A tryptophan marks one edge of this binding site, on a helix of a response regulatory domain-containing protein from Bacteroidota. Beside it runs an exposed strand, and beyond that lies another helix studded with polar and charged side chains. The binder is a nanobody, and each of its mutants is built from the best design so far and compared with it. Every structure and effect described here comes from a structure prediction model, with no binding measured.

The target sequence: MPSVLIIEDELPNIQRLEKMLHVLGLDIKVTASLQTVEASIKWLKTHEQPDIIFMDIRLTDGLSFEIFSRVTITAPVIFITAYDEYALRAFEVNGVDYLLKPLEADKLEKSIRKAMSLGLQGSDAGILQLFKSMQTKQPIYRSRFLVAYRDKYILVMADEIAYFTSENKATFLITSTSQRFMIDQTLEVLEKEMDPETFFRISRQFIVSIKSIHKIHQSFNGQLKIELLPALDDSVLMSRDKSNQLKKWLDQSAM

The starting nanobody, numbered sequentially rather than by an antibody scheme: QVQLQESGGGLVQPGGSLRLSCSASGSIRIILYMGWYRQALGKQRELVANIDNDGDTDYIDSVKGRFTISRDNAKNMVYLQMNSLKPEDTAVYFCNAKAQTEEEPGVLLHYWGQGTQVTVSS

Here is the predicted structure of the unmutated complex.
Amino acid sequence: MPSVLIIEDELPNIQRLEKMLHVLGLDIKVTASLQTVEASIKWLKTHEQPDIIFMDIRLTDGLSFEIFSRVTITAPVIFITAYDEYALRAFEVNGVDYLLKPLEADKLEKSIRKAMSLGLQGSDAGILQLFKSMQTKQPIYRSRFLVAYRDKYILVMADEIAYFTSENKATFLITSTSQRFMIDQTLEVLEKEMDPETFFRISRQFIVSIKSIHKIHQSFNGQLKIELLPALDDSVLMSRDKSNQLKKWLDQSAM
Amino acid sequence: QVQLQESGGGLVQPGGSLRLSCSASGSIRIILYMGWYRQALGKQRELVANIDNDGDTDYIDSVKGRFTISRDNAKNMVYLQMNSLKPEDTAVYFCNAKAQTEEEPGVLLHYWGQGTQVTVSS
């Protein structure tokens, strides 16, 4: 008799799922229904894992994905979600089984039969990758800077920026027209704020826009030397690892 | 812990009636739903009737119109009125509750009674 664990915070949803499981006549035993992340972690640490886990994404005390950070789950997991069509593609790309609310008996049966078949179960890798993709929301990238210059403020748009550099514990913004402004952000902060399709950190001292890269020279051991515009006195020597990363970044011709 | 105690089984002639009762006791925080299952000799246990907190009921087709489930939430009782009994209704009837105890918040489990025999003589 296959065993099932239900992780769902709303009592009517628990009841509806159990009723559907019974109507399907699949001879399934529901061992427990758990309403919280913490109850689920405690249960999974103190009991044998079931043959199938049904898991809602949102629980009263957090996201059910948090369970995977604290418990190794070996049972197949079927997520129950009300997500839109785009979110469903993220499940499919990561090979994570899901069901849409409101539940449909035909789809529930199909998912159960798939989960009970021999072969590769949804590994933690696919679920962890899905969880990671949900945490990395697409941020709004910084589009402009208000910089202080003498007695005034100057607005600098992101598309006017050639590169950022760190000198003597200060950060400078260099425009395509060779203007230089001191700014408050560190290169570490800027690396997160600026659009990664346009800006790349080539060294500890430089974040450059793709348009500011004038010439790329080969050097020893797979290292690159970079000439920037507006020009610097010397080219920038990149480490071997960063040089390989830059080549991959520049060679992105298509989506 | 949740304890379920059935009563009301027995021997009856075809066409007769019986009323099963079940009481739930123990450290109960909530009972989500209660129901009756039956197991005939040599067969699998099957759901007969179910009732939730809102009074919504569900029955298997073979008992619709003959059996009525009801619930007294204040007393933690569930009842099964069985009318027009047939020999095919002969089975051990089990009370079931899906419940959460005071000791384990956020955990709902199925609890079962010992069962009561219903025999409909042919």
């Amino acid at each position: 008799m296959p065993s099932v664990l239900i992780i769902e915070d709303e009592l009517p949803n628990i009841q509806r799922l159990e009723k559907m499981l019974h109507v399907l006549g699949l001879d399934i035993k529901v061992t427990a229904s758990l309403q919280t992340v913490e109850a689920s972690i405690k249960w999974l640490k103190t009991h044998e894992q079931p043959d199938i886990i049904f898991m809602d994404i949102r629980l009263t005390d957090g996201l059910s994905f948090e369970i995977f950070s604290r418990v190794t789950i070996t049972a197949p997991v079927i997520f129950i979600t009300a997500y839109d069509e785009y979110a469903l593609r993220a499940f499919e790309v990561n090979g994570v089984d899901y069901l849409l609310k409101p539940l449909e008996a035909d789809k529930l049966e199909k998912s159960i039969r798939k989960a009970m078949s021999l072969g590769l179960q949804g590994s933690d890798a696919g679920i962890l990758q899905l969880f990671k993709s949900m945490q990395t929301k697409q941020p709004i990238y910084r589009s402009r800077f208000l910089v202080a210059y003498r007695d005034k403020y100057i607005l600098v748009m992101a598309d006017e920026i050639a590169y950022f550099t760190s000198e003597n514990k200060a950060t400078f913004l260099i425009t395509s027209t060779s203007q230089r402004f001191m700014i408050d952000q560190t290169l570490e902060v800027l690396e997160k704020e600026m659009d990664p399709e346009t800006f790349f950190r080539i060294s500890r001292q430089f974040i450059v826009s793709i348009k500011s890269i004038h010439k790329i020279h080969q050097s020893f051991n797979g290292q690159l030397k970079i000439e920037l515009l507006p020009a610097l006195d010397d080219s920038v020597l990149m480490s071997r690892d960063k040089s390989n990363q830059l080549k991959k970044w520049l060679d992105q011709s298509a989506m | 812990q949740v304890q379920l105690q059935e009563s009301g089984g027995g021997l009856v002639q075809p066409g007769g009636s019986l009323r099963l009762s079940c009481s739930a006791s123990g450290s109960i925080r909530i009972i989500l739903y209660m129901g009756w299952y039956r197991q005939a000799l040599g067969k699998q246990r099957e759901l007969v009737a179910n009732i939730d907190n809102d009074g919504d009921t569900d029955y298997i087709d073979s008992v619709k119109g003959r059996f009525t489930i009801s619930r007294d939430n204040a007393k933690n009782m569930v009842y099964l009125q069985m009318n027009s009994l047939k020999p095919e209704d002969t089975a051990v009837y089990f009370c079931n509750a899906k419940a959460q105890t005071e000791e384990e918040p956020g955990v709902l489990l199925h609890y079962w009674g010992q069962g009561t025999q219903v025999t409909v003589s042919s």

In the starting model, the nanobody's CDR3 loop pairs with the target's backbone at Ser33 and Gln35 and reaches Trp43. CDR1 and CDR2 face the helix carrying the target's Gln15, Glu18 and Lys19. All mutations are in the nanobody.

The first mutant changes Asp58 to Thr and Leu108 to Ile. Asp58, in CDR2, rests against the target's Lys19, while Leu108, in CDR3, touches Leu11 and Gln35 and pairs with the Ser33 backbone. The result is a far poorer predicted binder. No reliable complex emerges, so neither mutation can be singled out.

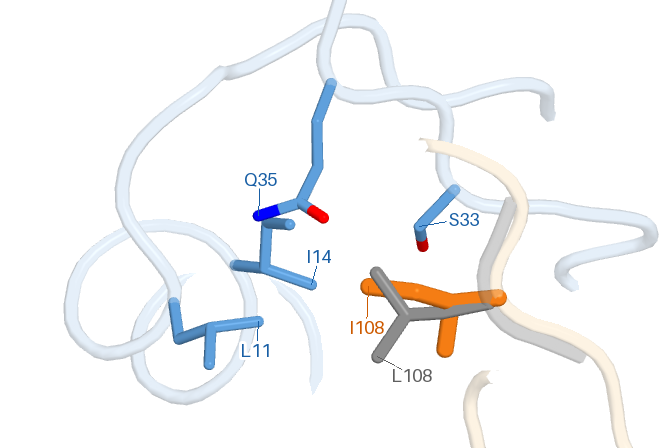
Leu108 to Ile near the target's Leu11, Ile14, Ser33 and Gln35, with the old side chain gray, the new one orange and target residues blue. Each close-up shows one of several predicted models, with close polar atoms joined by dashes; the text goes by what most predictions agree on, which may be fewer bonds.

The next mutant takes Asp58 to Ile and Gly106 to Thr. The aspartate lies by the target's Lys19, and the CDR3 glycine makes a backbone hydrogen bond with Gln35. The calculation strongly disfavors the pair. Thr106 keeps that bond and adds contact with the target's Thr36, but Ile58 only grazes Lys19, and the nanobody's Lys98 stops packing against Glu18. Isoleucine may be a poor neighbor for that charged lysine.

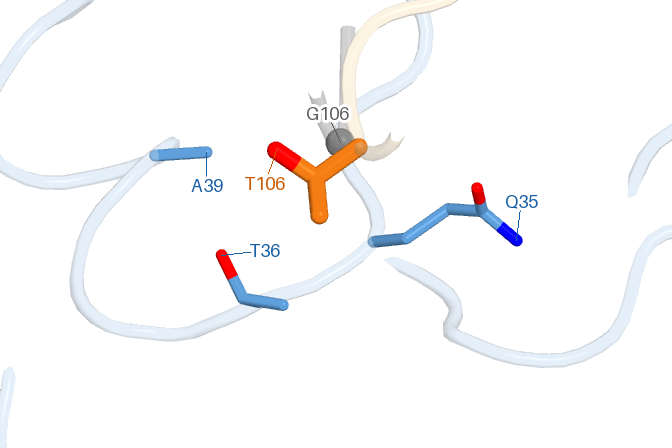
Gly106 to Thr beside the target's Gln35, Thr36 and Ala39.

Asp52 to Gly comes with Gly106 to Pro. Asp52, in CDR2, hydrogen bonds to the target's Gln15, and Gly106 pairs with Gln35. This is a much poorer predicted binder, with no convincing placement on the target. Glycine removes the side chain that held Gln15, and proline has no backbone NH to donate, so either could be responsible.

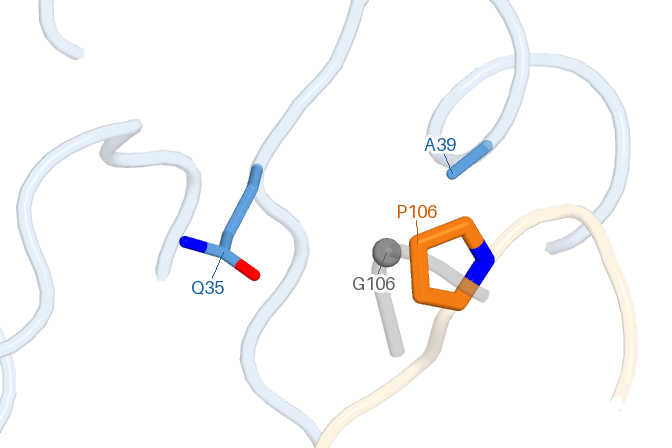
Gly106 to Pro with the target's Gln35 and Ala39.

Another mutant combines Leu32 to Tyr, Gly106 to Leu and Leu108 to Tyr. Leu32, in CDR1, nestles against the target's Leu11, Ile14 and Gln15, while the other two pair with Gln35 and Ser33. The combination is heavily disfavored by the calculation, which settles on no clear complex. All three side chains grow, so crowding is plausible.

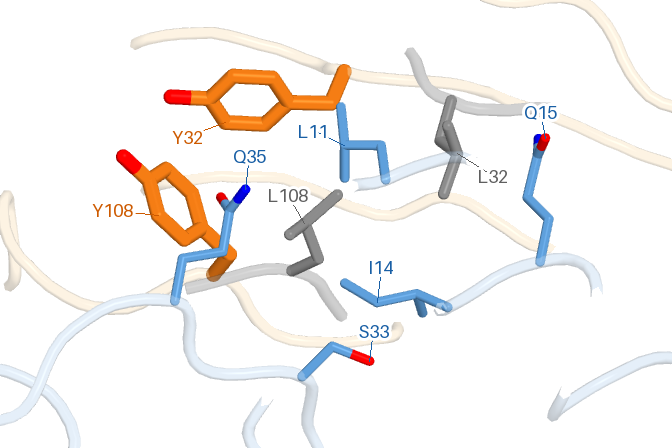
Leu108 to Tyr and Leu32 to Tyr among the target's Leu11, Ile14, Gln15, Ser33 and Gln35.

Next come Leu32 to Asn, Lys98 to Arg and Leu108 to Phe. Both leucines touch the target's Leu11, and Lys98, in CDR3, forms a salt bridge with Glu18 and a hydrogen bond with Ser33. The mutant is a far poorer predicted binder, and its position on the target is uncertain. Arginine preserves the charge, but a polar asparagine and a rigid ring may suit the greasy patch less well than leucines do.

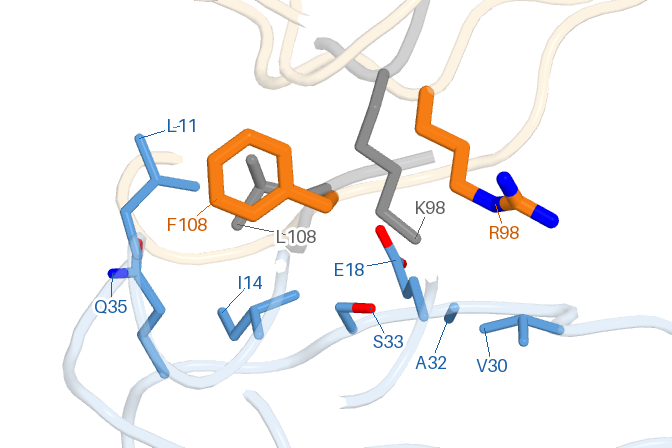
Leu108 to Phe and Lys98 to Arg near the target's Leu11, Ile14, Glu18 and Ser33.

The following mutant has Leu32 to Val, Asp52 to Asn and Gly106 to Ser. The original residues contact the target's Leu11, Ile14 and Gln15, with Gly106 over at Gln35. The calculation disfavors it. The shorter Val32 no longer reaches Ile14, and Asn52 finds no stable partner. Ser106 keeps the backbone bond and adds Thr36, so the losses along the helix seem the likelier cause.

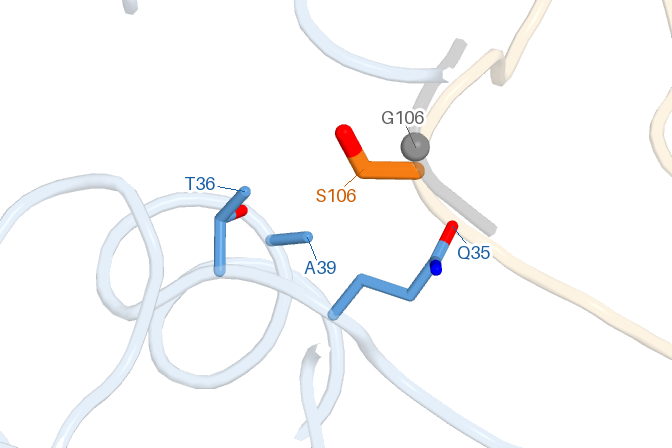
Gly106 to Ser by the target's Gln35, Thr36 and Ala39, with the old binder superimposed on the new pose.

Now Asp58 to Tyr and Lys98 to Tyr join Gly106 to Ser. Asp58 sits at the target's Lys19, Lys98 bridges Glu18 and Ser33, and Gly106 pairs with Gln35. This mutant is a better predicted binder and becomes the best design so far. Tyr58 reaches the target's His22 and Val23 and hydrogen bonds to the His22 backbone. Tyr98 lies against Glu18 and bonds to both the side chain and backbone of Ser33, while Ser106 touches Thr36. Tyrosine's mix of broad ring and hydroxyl may make up for the lost salt bridge, though the three mutations share the credit.

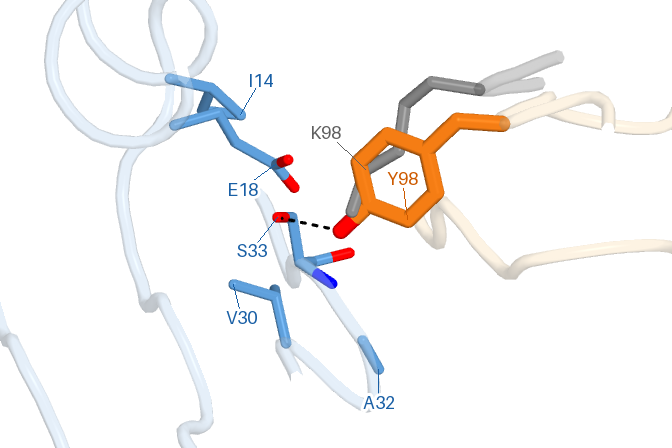
Lys98 to Tyr among the target's Ile14, Glu18, Val30, Ala32 and Ser33.

On that new background, Tyr98 to Phe is paired with Ser106 to Gly. The tyrosine hydrogen bonds to the target's Ser33, and the serine touches Thr36. The calculation disfavors the mutant by a wide margin. Phe98 still packs against Glu18 and Ser33 but cannot hydrogen bond to them, and Gly106 gives up Thr36. The missing hydroxyl at 98 is a likely culprit in such polar surroundings.

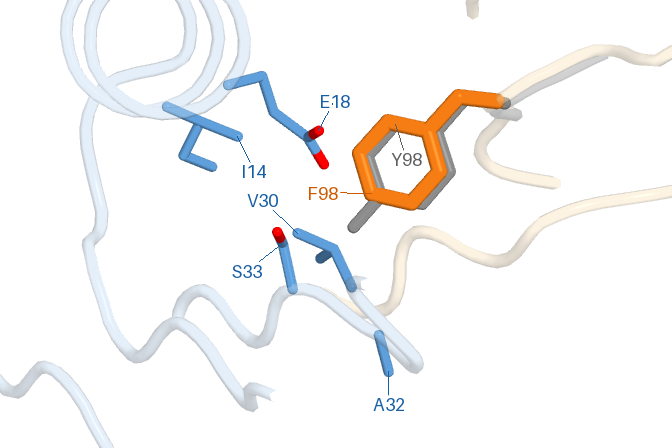
Tyr98 to Phe with the target's Ile14, Glu18, Val30, Ala32 and Ser33.

Tyr33 to Glu and Leu109 to Tyr follow. Tyr33, in CDR1, lies against the target's Gln15 and Glu18 and bonds to the Gln15 backbone, while Leu109, in CDR3, touches Ala32. The calculation favors this mutant, and both mutations carry forward. Tyr109 keeps Ala32 and hydrogen bonds to Trp43, and the nanobody's Tyr98 shifts to touch Ile14 and bond with Glu18, losing some contact with Ser33. These additions may account for the gain. Glu33 itself sits near the like-charged Glu18, and its contacts explain no benefit.

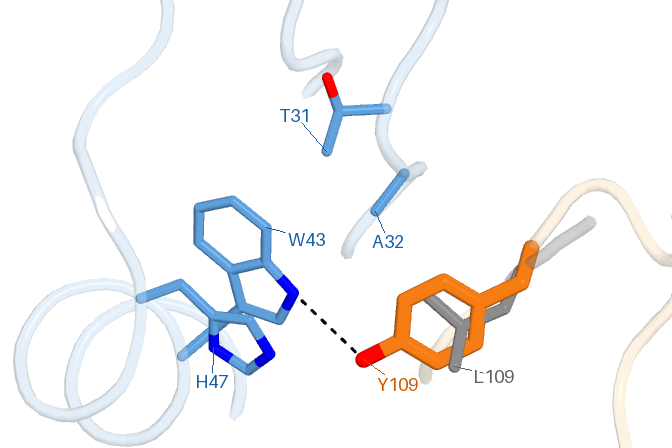
Leu109 to Tyr near the target's Thr31, Ala32, Trp43 and His47.

The next pair is Tyr98 to Arg and Leu108 to Phe. Tyr98 now bonds to the target's Glu18 and Ser33, and Leu108 touches Leu11, Ser33 and Gln35. The mutant is a much poorer predicted binder, with no trustworthy complex. Arg98 and Phe108 also appeared together in an earlier disfavored mutant, suggesting that at least one fits badly without revealing which.

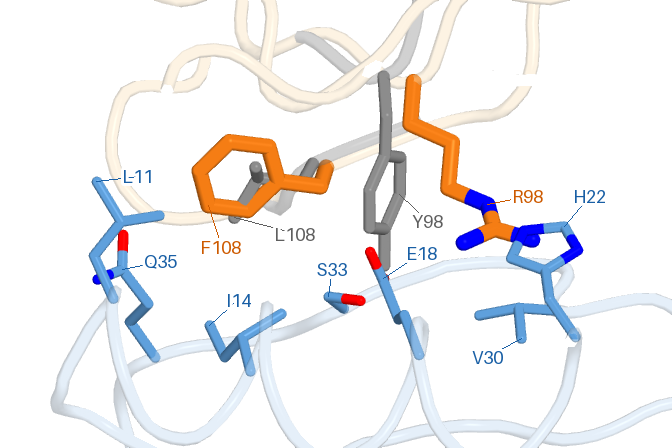
Leu108 to Phe and Tyr98 to Arg near the target's Leu11, Ile14, Glu18, Ser33 and Gln35.

Asp52 to Phe comes with Tyr109 to Leu. At this stage Asp52 touches the target's Gln15 and forms a salt bridge with Lys19, while Tyr109 bonds to Trp43. The result is a better predicted binder, and it takes over as the best design so far. Phe52 spreads across Gln15, Glu18, Lys19 and His22, whose side chains offer plenty of carbon for a ring to lie on. The nanobody's Asp54 picks up the Lys19 salt bridge and bonds to Gln15, and its Asn50 bonds to His22. Leu109 packs against Ala32 and Trp43. The likely advantage is covering more of the helix while a neighbor handles the charge.

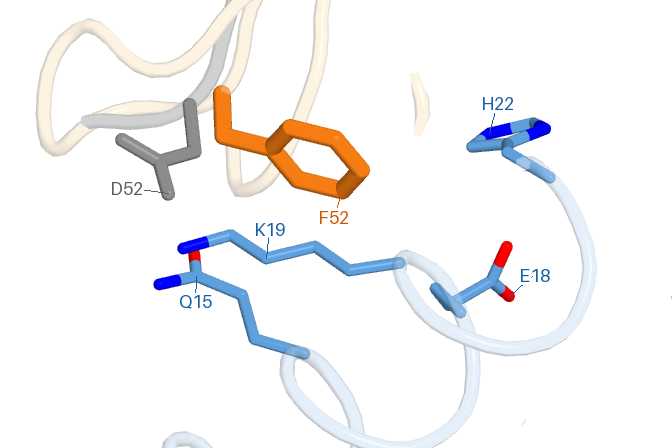
Asp52 to Phe against the target's Gln15, Glu18, Lys19 and His22.

The following mutant changes Ser106 to His and Leu109 to Met, residues that contact the target's Gln35 and Thr36, and Ala32 and Trp43, respectively. Predicted binding is about the same, so neither is kept. His106 preserves the serine's contacts, while Met109 leaves Ala32 and Trp43 and merely brushes Thr31. Close packing on the tryptophan from 109 appears dispensable here.

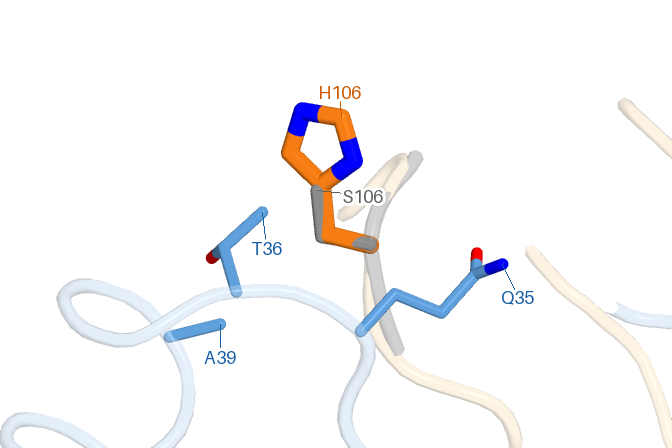
Ser106 to His beside the target's Gln35, Thr36 and Ala39.

Ser106 to Gly, Val107 to Ala and Leu108 to Ile alter a continuous stretch of CDR3 that runs along the target from Ser33 to Thr36. The calculation has no real preference, and the mutations are set aside. Contact with Thr36 disappears and Ala107 hardly reaches Leu34, but Ile108 touches Leu11 and the backbone bonds survive. That pairing probably matters more than these particular side chains. Gly106 and Ile108 are tolerated here, which shifts suspicion toward their earlier companions, Phe98 and Thr58.

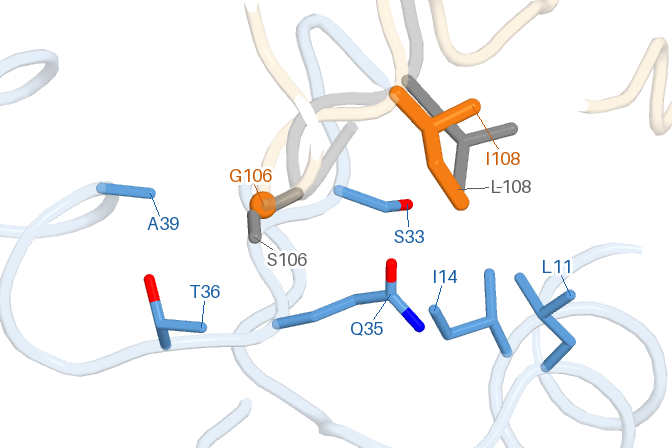
Leu108 to Ile and Ser106 to Gly near the target's Leu11, Ser33, Gln35 and Thr36.

Next are Phe52 to Tyr and Tyr98 to His. Phe52 covers the target's helix from Gln15 to His22, and Tyr98 now packs against Ala32 and Ser33 and bonds to the latter. The mutant is neither a better nor a poorer predicted binder, and is not adopted. Tyr52 keeps most of the packing and bonds to His22, while His98 bonds to Glu18 and Ser33. Histidine seems to supply the polar group that phenylalanine lacked at 98.

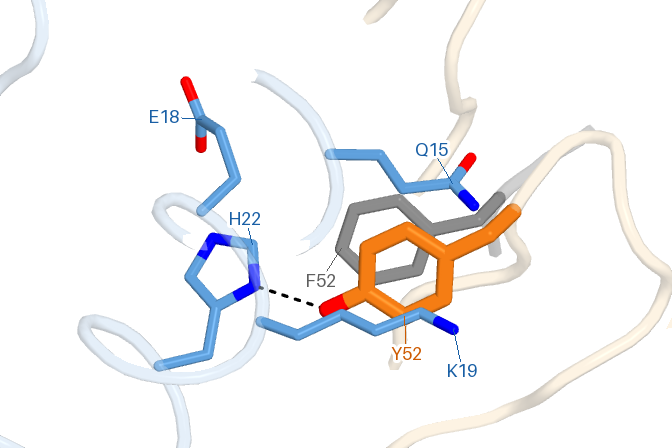
Phe52 to Tyr with the target's Gln15, Glu18, Lys19 and His22.

Leu32 to Phe is combined with Tyr58 to Phe. The leucine touches the target's Ile14 and Gln15, and the tyrosine rests on His22. The calculation disfavors this mutant. Phe32 adds Leu11 and Phe58 stays on His22, but the nanobody's Ile30 loses Leu11 and its Phe52 loses Glu18 and His22. The larger residue at 32 may nudge its neighbors off the helix, although the lost hydroxyl at 58 could also matter.

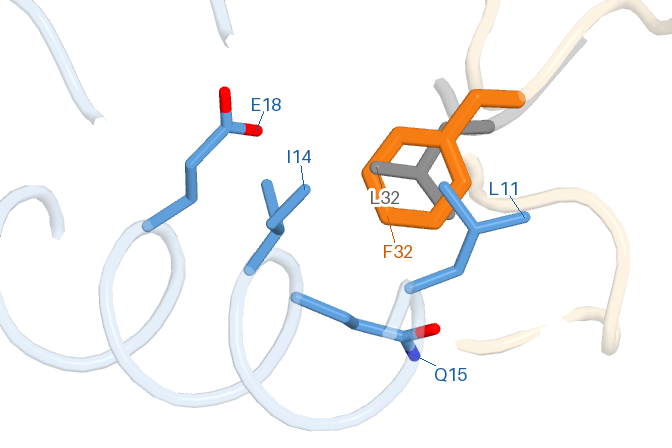
Leu32 to Phe among the target's Leu11, Ile14, Gln15 and Glu18.

Another mutant takes Phe52 to Trp and Ser106 to Arg, replacing the ring on the target's helix and the serine at Gln35 and Thr36. It is a far poorer predicted binder, and no dependable complex forms in the model. Tryptophan may be too wide or arginine too long, but the two effects cannot be separated.

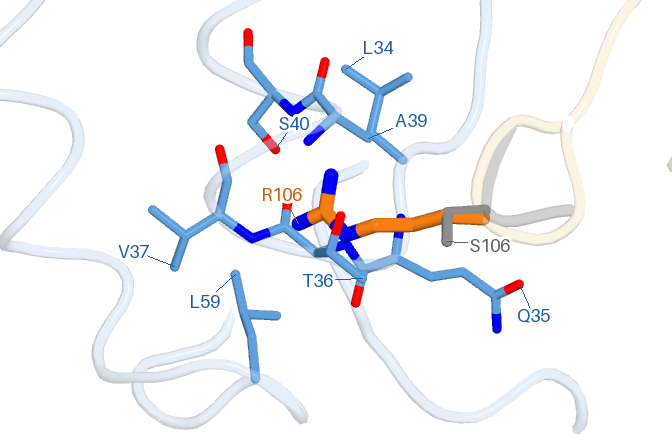
Ser106 to Arg near the target's Gln35, Thr36, Ala39 and Ser40, with the mutant superimposed on the earlier design's pose.

Asp54 to Asn, Tyr58 to Trp and Leu109 to Ile come together. Asp54, in CDR2, engages the target's Gln15 and Lys19, Tyr58 touches His22, and Leu109 meets Ala32 and Trp43. Predicted binding is essentially unchanged, and the best design so far stands. Asn54 keeps the Gln15 bond without the salt bridge, while Trp58 and Ile109 retain their predecessors' partners. That salt bridge therefore looks optional.

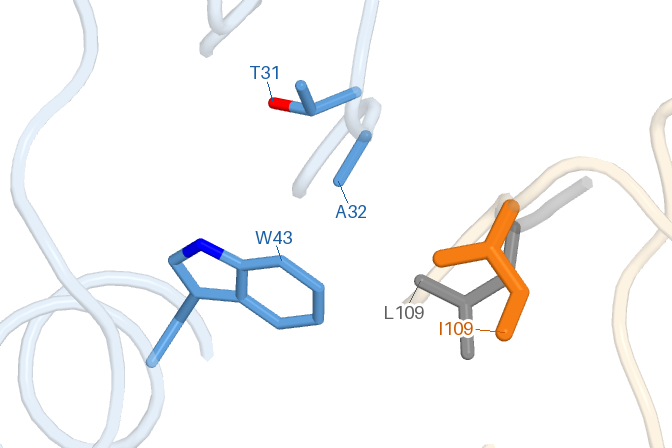
Leu109 to Ile beside the target's Thr31, Ala32 and Trp43.

The overall best design is the one reached with Asp52 to Phe and Tyr109 to Leu. It carries Glu33, Phe52, Tyr58, Tyr98 and Ser106, and is a far better predicted binder than the start, with a confidently modelled interface.

Its sequence: QVQLQESGGGLVQPGGSLRLSCSASGSIRIILEMGWYRQALGKQRELVANIFNDGDTYYIDSVKGRFTISRDNAKNMVYLQMNSLKPEDTAVYFCNAYAQTEEEPSVLLHYWGQGTQVTVSS

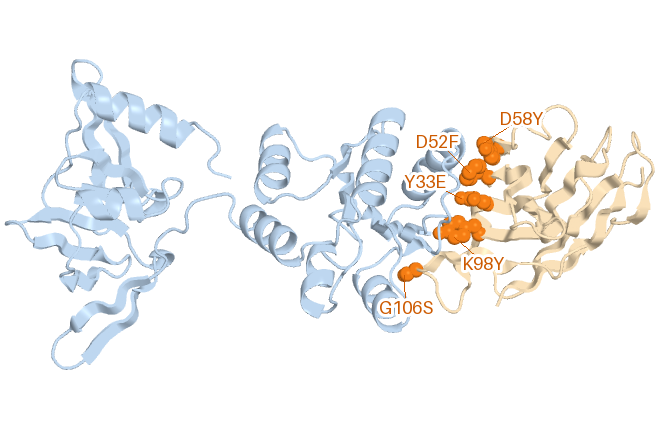
The whole final complex, with the target pale blue, the nanobody pale orange and side chains that differ from the start as orange spheres.

The predictions favor a binder that pairs with the target's strand while covering the adjacent helix. On the strand, nanobody positions 106 and 108 make backbone bonds to Gln35 and Ser33. Serine, glycine or histidine can serve at 106, and leucine or isoleucine at 108. Position 98 prefers a side chain that can hydrogen bond to Ser33, such as tyrosine or histidine, while 109, beside Trp43, accepts several hydrophobic residues.

On the helix, the calculation favors phenylalanine or tyrosine at 52, spanning the target's Gln15 to His22, and tyrosine or tryptophan at 58 against His22. Aspartate or asparagine at 54 holds Gln15. Leucine is the safest choice at 32, since every replacement came in a disfavored mutant.

The predictions argue against phenylalanine or arginine at 98, aromatics at 108, threonine or isoleucine at 58, glycine, asparagine or tryptophan at 52, and proline, threonine, leucine or arginine at 106. Each was tried alongside other mutations, so these are cautions rather than individual verdicts.